Engineer: What part of the target does this antibody Fv cover?

Analyst: The target is a DUF721 domain-containing protein from the Patescibacteria group. The binder sits on a mostly helical surface where charged residues (R38, E42, E43, K44, E70, R77) surround greasier ones (V37, W40, Y47, A64, A66, A67). Binder residues carry an HC or LC label here; the target's are called the target's.

Engineer: Here are the sequences, each chain numbered sequentially as shown.

Target: MSLEPIRRFLPRAIQTAGIAEQVTAARVLFEAKQSLVRLWGEEKAAYVEMVSFAEGTLKIASRAGAALQELKMQTVRFQNDVNRVLGGKVVKKILLVNK

Starting binder: VH: EVQLQQSGAELVRPGASVKLSCTASGFTFTFYDLHWVKQRPEQGLEWIGRIFPGLGDTRYAPKFQDKATITADTSSNTAYLQLSSLTSEDTAVYYCTRPLSFFSGPLGYWGQGTTLTVSS VL: DIQMTQTTSSLSASLGDRVTISCRASQDIYKNLNWYQQKPDGTVKLLIYYANKLHSGVPSRFSGSGSGTDYSLTISNLEQEDIATYFCQQTYKSPWTFGGGTKVEIK

Analyst: One caution: the structures and every binding effect come from a prediction model scoring the interface, not from an experiment.

Engineer: The first step pairs D to F at HC position 57, in CDR-H2, with Y to N at LC position 92, in CDR-L3. What happens?

Analyst: The pair ranks far worse, so the start remains the running best. HC D57 had hydrogen-bonded to and packed against the target's Y47. LC Y92 had packed on the target's V37 and shared a backbone hydrogen bond with its E42. Neither new residue is placed reliably. Both replacements give up a suitable partner, probably a cost, but the blame can't be divided.

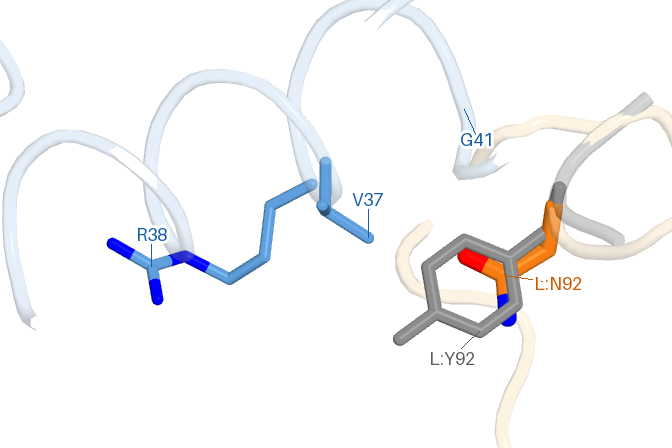
Close-up of LC Y92N, with the old side chain gray, the new one orange and the target's V37, R38 and G41 blue. Throughout, dashed lines are the polar contacts of just the one model drawn; some don't hold up in repeat predictions, and the text doesn't count them.

Engineer: Next, D to R at HC position 33, in CDR-H1, with N to Y at LC position 32, in CDR-L1?

Analyst: Together they are predicted to weaken binding, and the running best stays. HC D33 had formed a salt bridge with the target's K44, and the side chain of LC N32 a hydrogen bond to the backbone of its R38. The new poses are too uncertain to read. Arginine would bring positive charge towards K44, a likely penalty, though the step doesn't separate the two.

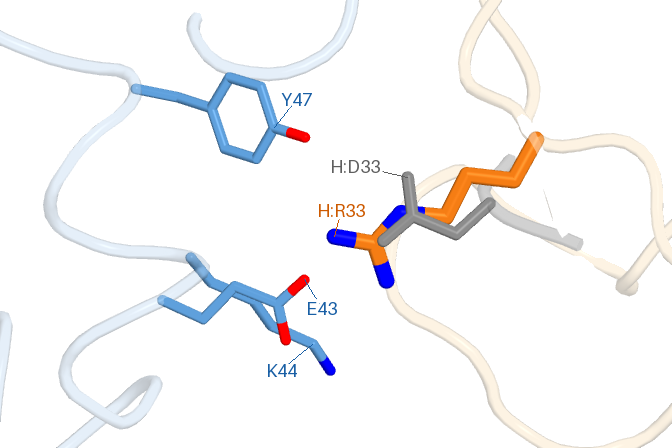
Close-up of HC D33R with the target's E43, K44 and Y47.

Engineer: Now F to S at HC position 102, in CDR-H3, and W to R at LC position 96, in CDR-L3?

Analyst: This pair ranks far better and becomes the running best. HC F102 had packed on the target's Y47, A64, A66 and A67; HC S102 makes only slight contact with A66. LC W96 had grazed E43, and LC R96 forms a salt bridge with it, a natural match of charges. Neighbouring HC F103 also gains packing on Y47 and A66. Yet salt bridges from HC D33 to K44 and HC R50 to E43 disappear, so the contacts don't fully explain the size of the gain, or which replacement drives it.

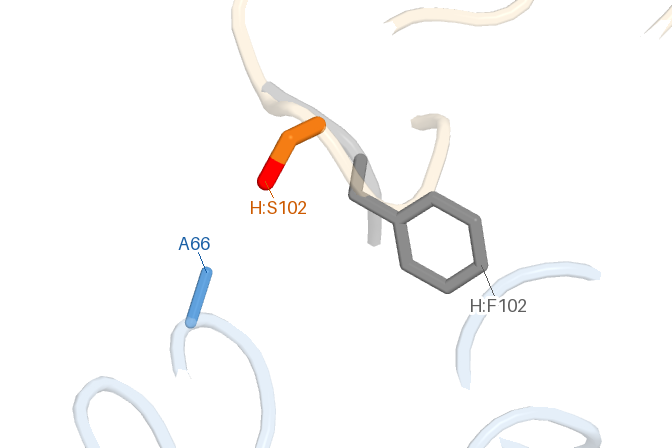
Close-up of HC F102S with the target's A66, the old binder laid onto the new pose.

Engineer: Then F to W at HC position 103, in CDR-H3?

Analyst: It ranks far worse and is dropped. Both side chains pack on the same target residues: W40, K44, Y47, A66, A67 and E70. The contact list therefore doesn't explain the loss; tryptophan's extra bulk may fit poorly.

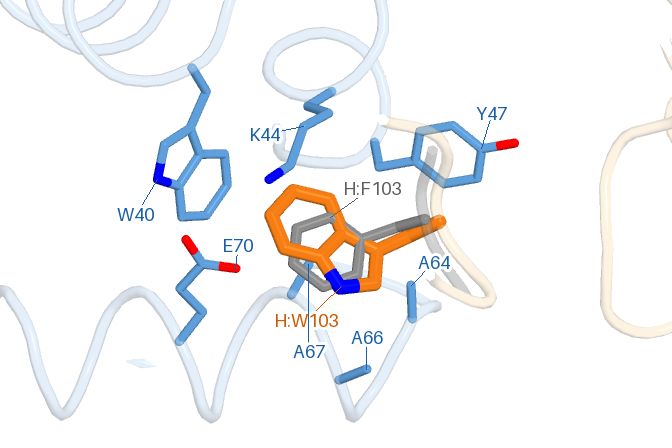
Close-up of HC F103W with the target's W40, K44, Y47, A64, A66, A67 and E70.

Engineer: And S to I at HC position 104, also in CDR-H3?

Analyst: Binding is predicted to weaken, so the running best holds. HC S104 hydrogen-bonds to the target's E43 and packs on K44; HC I104 packs on W40 and E70 instead. Isoleucine's side chain can't hydrogen-bond, which probably matters beside a charged glutamate. The salt bridges from HC D33 to K44 and HC R50 to E43 return, but don't rescue the design.

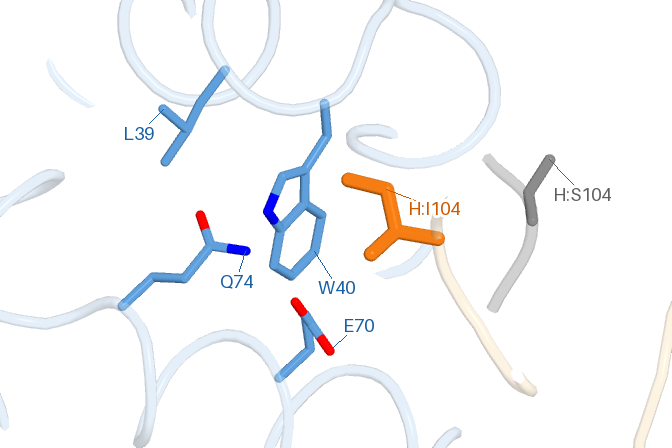
Close-up of HC S104I with the target's L39, W40, E70 and Q74, the old binder laid onto the new pose.

Engineer: What about Y to E at LC position 92, this time alone?

Analyst: It ranks far worse and isn't kept. LC Y92 packs on the target's V37 and R38 and pairs with E42 through the backbone. The glutamate has no dependable pose, but a negative charge near E42, in place of an aromatic ring, is a plausible cause.

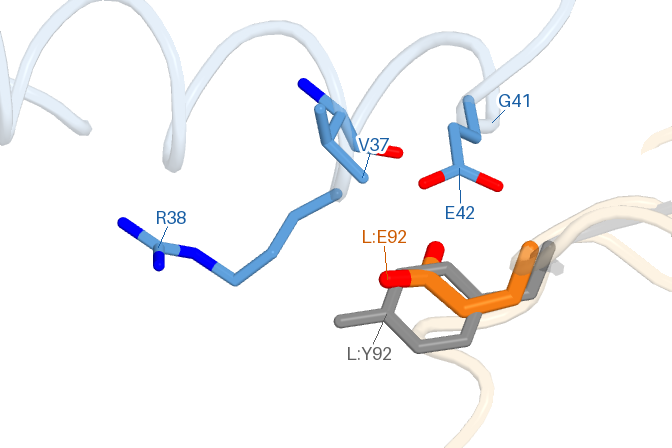
Close-up of LC Y92E with the target's V37, R38, G41 and E42.

Engineer: Y to E at LC position 30, in CDR-L1, together with S to Y at LC position 94, in CDR-L3?

Analyst: The combination is predicted to impair binding greatly, and the running best is unchanged. LC Y30 packs on the target's R38, while the backbone of LC S94 hydrogen-bonds to E42. Neither replacement settles into a trustworthy position. A glutamate near R38 might look attractive on charge alone, so the contacts leave the result unexplained and the two changes unseparated.

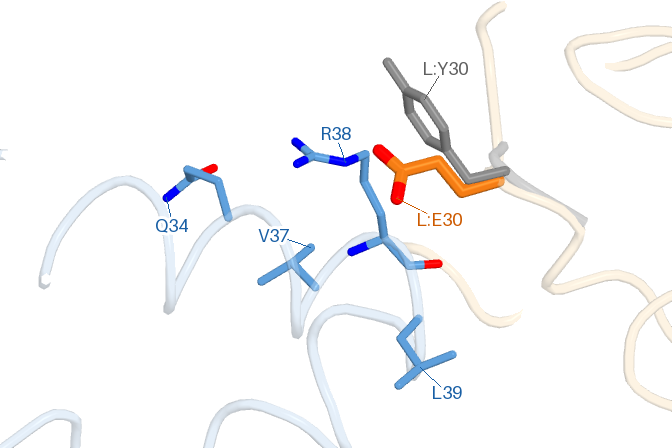
Close-up of LC Y30E with the target's Q34, V37, R38 and L39, the variant laid onto the earlier pose.

Engineer: D to F at HC position 33, by itself?

Analyst: Far worse in the ranking, and not carried forward. In the running best, HC D33 hydrogen-bonds to the target's Y47. HC F33 packs on Y47 and E43 instead, and nearby HC R50 and HC D57 gain polar contacts. More contacts don't help here, perhaps because phenylalanine's side chain can't replace the lost hydrogen bond.

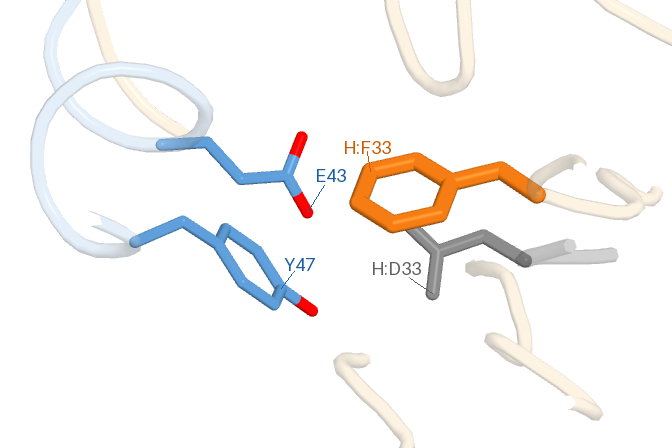
Close-up of HC D33F with the target's E43 and Y47.

Engineer: Back to HC position 103, now F to L?

Analyst: This one ranks better and becomes the running best. HC L103 keeps the packing on the target's Y47, A66 and A67 but gives up W40, K44 and E70. HC R50 now packs on Y47 as well. With tryptophan far worse and leucine better, a smaller greasy side chain seems to suit this spot.

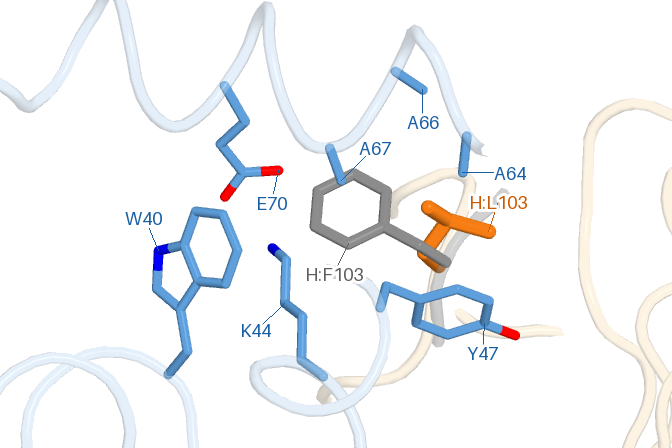
Close-up of HC F103L with the target's W40, K44, Y47, A64, A66, A67 and E70.

Engineer: S to N at HC position 104?

Analyst: It ranks lower, and the running best stays. HC S104 hydrogen-bonds to the target's E43 and packs on E43 and K44, whereas HC N104 makes only glancing contact with E43 and Y47. Asparagine is polar too, so polarity alone isn't enough; its larger size may be the problem. Packing by HC R50 on Y47 and HC L55 on R63 also goes.

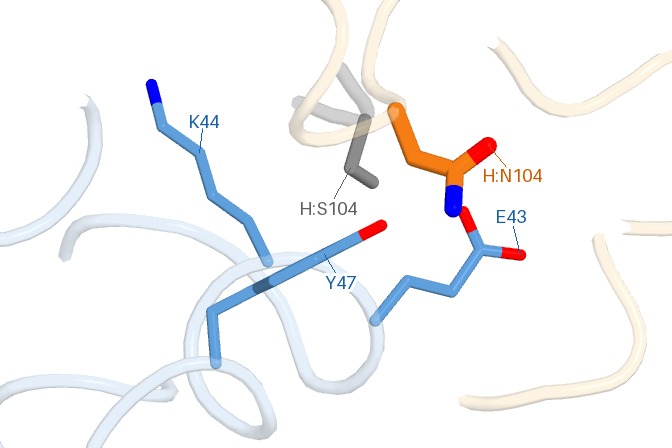
Close-up of HC S104N with the target's E43, K44 and Y47.

Engineer: R to W at LC position 96, which restores the starting residue?

Analyst: It ranks about level, so the running best is kept. The salt bridge to the target's E43 gives way to packing on the same residue. HC S104 loses its hydrogen bond to E43, while HC R59 and LC S94 gain polar contacts there, which may balance the account. It also hints that HC F102S mattered more in the earlier paired step, though the background has since changed.

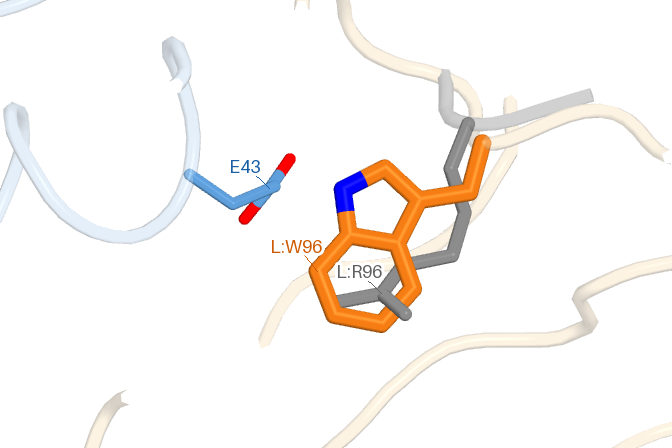
Close-up of LC R96W with the target's E43.

Engineer: R to Y at HC position 50, in CDR-H2?

Analyst: It is predicted to weaken binding and is set aside. HC R50 hydrogen-bonds to and packs on the target's Y47; HC Y50 only brushes Y47 and E43. Losing a positive charge near E43 is a likely drawback.

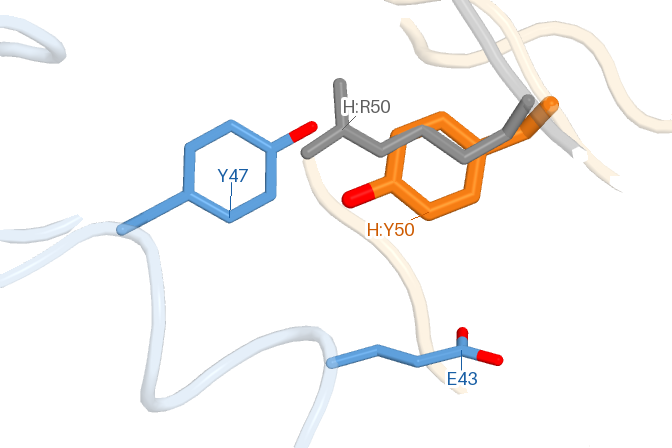
Close-up of HC R50Y with the target's E43 and Y47.

Engineer: S to V at HC position 104?

Analyst: Far worse, with no change to the running best. HC V104 still packs on the target's E43 and K44 and adds Y47, but the hydrogen bond to E43 is gone. Valine's side chain can't make one, the likeliest reason.

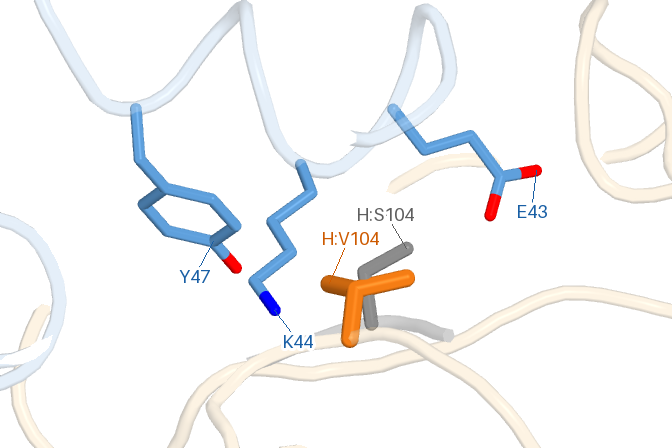
Close-up of HC S104V with the target's E43, K44 and Y47.

Engineer: K to Y at LC position 93, in CDR-L3?

Analyst: It ranks far worse and goes no further. Both residues barely meet the target's E42, so direct contact explains little. Lysine's positive charge near that glutamate may still help. Elsewhere, LC Y30 and LC N32 lose their contacts with R38.

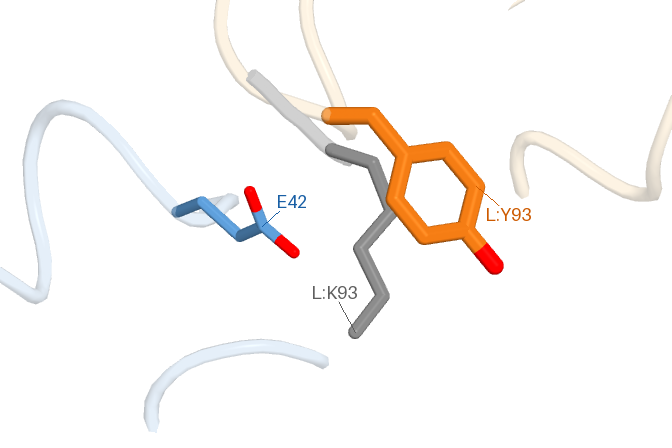
Close-up of LC K93Y with the target's E42.

Engineer: S to Y at HC position 104 with Y to F at LC position 92?

Analyst: Binding is predicted to be far weaker, and the running best stands. LC F92 keeps every listed contact with the target's V37, R38 and E42. HC Y104 packs on E43, K44 and Y47 but loses the serine's hydrogen bond to E43. That loss may contribute, but the step doesn't isolate either replacement.

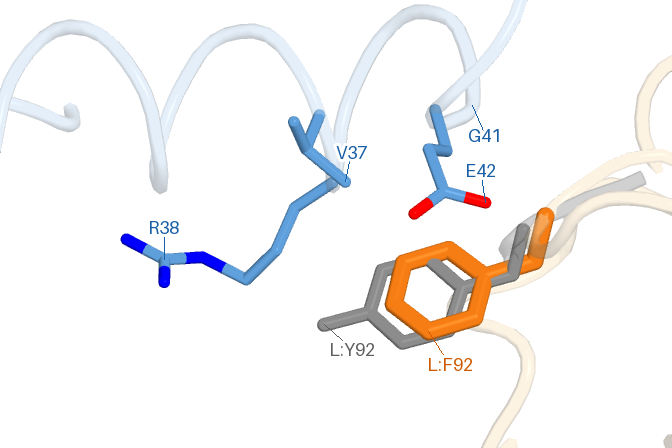
Close-up of LC Y92F with the target's V37, R38, G41 and E42.

Engineer: F to Y at HC position 52, in CDR-H2?

Analyst: It ranks better and becomes the running best. HC F52 packs on the target's Y47; HC Y52 does so too and adds A64. Tyrosine keeps the aromatic ring, and the extra packing plausibly accounts for the gain.

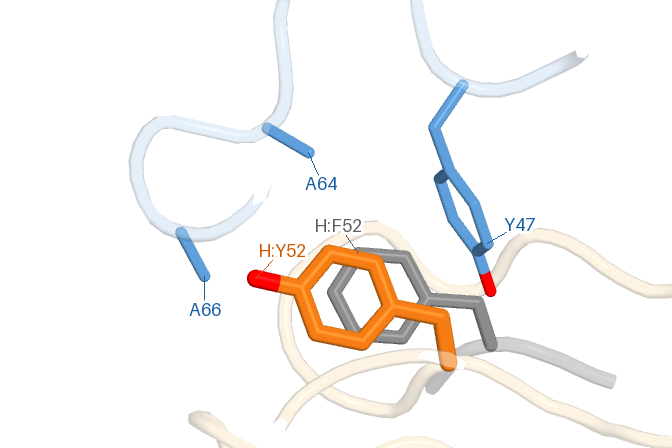
Close-up of HC F52Y with the target's Y47, A64 and A66.

Engineer: G to R at HC position 105, in CDR-H3?

Analyst: It ranks far worse and is not adopted. HC G105 hardly contacts the target's E43. HC R105 packs on W40 and K44 and hydrogen-bonds to the backbone of W40, but HC S101 loses its hydrogen bonds to K44 and E70, and HC S102 its own to E70. A large, positive side chain beside K44 probably disturbs the loop.

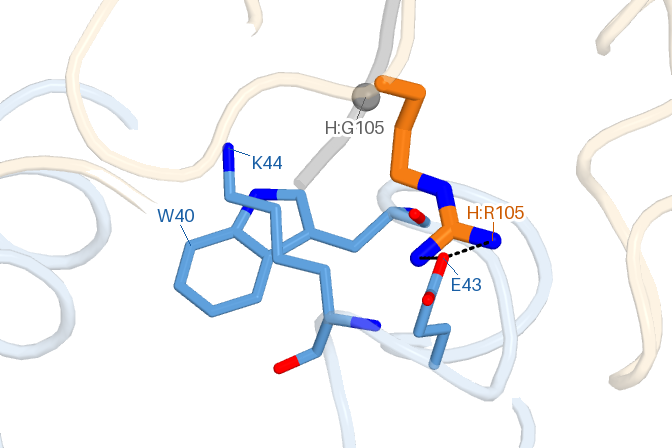
Close-up of HC G105R with the target's W40, E43 and K44.

Engineer: And R to W at HC position 50 with T to N at LC position 91, in CDR-L3?

Analyst: The pair ranks far worse, leaving the running best in place. HC W50 leaves the target's Y47 and packs on R8, while HC Y52 loses Y47 and A64. HC D33 ends up near E43, where like charges should repel. LC position 91 makes only faint contacts before and after. The shared result can't be assigned to one replacement.

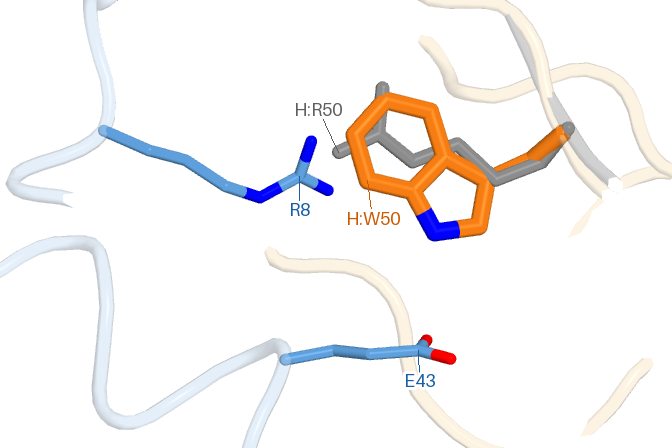
Close-up of HC R50W with the target's R8 and E43, the old binder laid onto the new pose.

Engineer: Which design stands at the end?

Analyst: The one carrying HC F52Y, HC F102S, HC F103L and LC W96R. It is predicted to bind far more strongly than the start, with a confident modelled interface.

Final binder: VH: EVQLQQSGAELVRPGASVKLSCTASGFTFTFYDLHWVKQRPEQGLEWIGRIYPGLGDTRYAPKFQDKATITADTSSNTAYLQLSSLTSEDTAVYYCTRPLSSLSGPLGYWGQGTTLTVSS VL: DIQMTQTTSSLSASLGDRVTISCRASQDIYKNLNWYQQKPDGTVKLLIYYANKLHSGVPSRFSGSGSGTDYSLTISNLEQEDIATYFCQQTYKSPRTFGGGTKVEIK

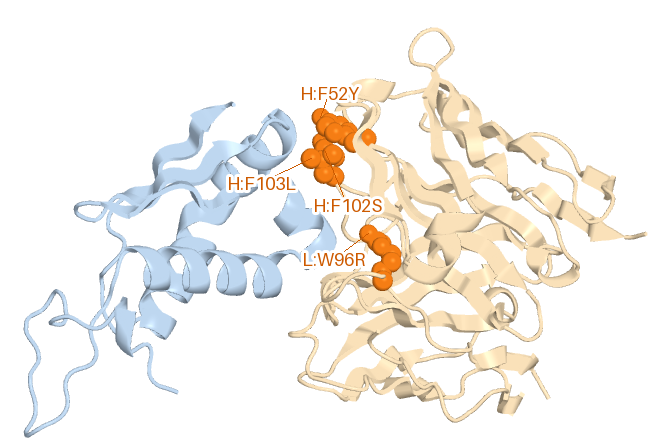
The whole final complex, with the target pale blue, the binder pale orange and the side chains that differ from the start shown as orange spheres.

Engineer: So what does this target want from a binder?

Analyst: Around the target's Y47, the predictions favor an aromatic residue at HC position 52, with tyrosine ahead of phenylalanine, and arginine at HC position 50. They favor aspartate at HC position 33: phenylalanine does far worse there, and arginine fails only as part of a pair.

In CDR-H3, they favor leucine at HC position 103, over phenylalanine and especially tryptophan, against Y47, A66 and A67. Serine suits HC position 104, beside E43: isoleucine, valine and asparagine all rank lower, and tyrosine does so in a pair. Glycine is preferred to arginine at HC position 105. Serine at HC position 102 belongs to a much better pair, but its own share is unproven.

On the light chain, keep tyrosine at position 92, facing V37 and R38; glutamate is clearly disfavored, while asparagine and phenylalanine were tried only in pairs. Lysine is favored over tyrosine at position 93. Position 96 accepts arginine or tryptophan about equally against E43.

What to avoid, then, is extra bulk in the tight parts of CDR-H3 and the loss of polar partners near E43 and Y47. New contacts alone are a poor guide: several replacements gain them and still rank far worse.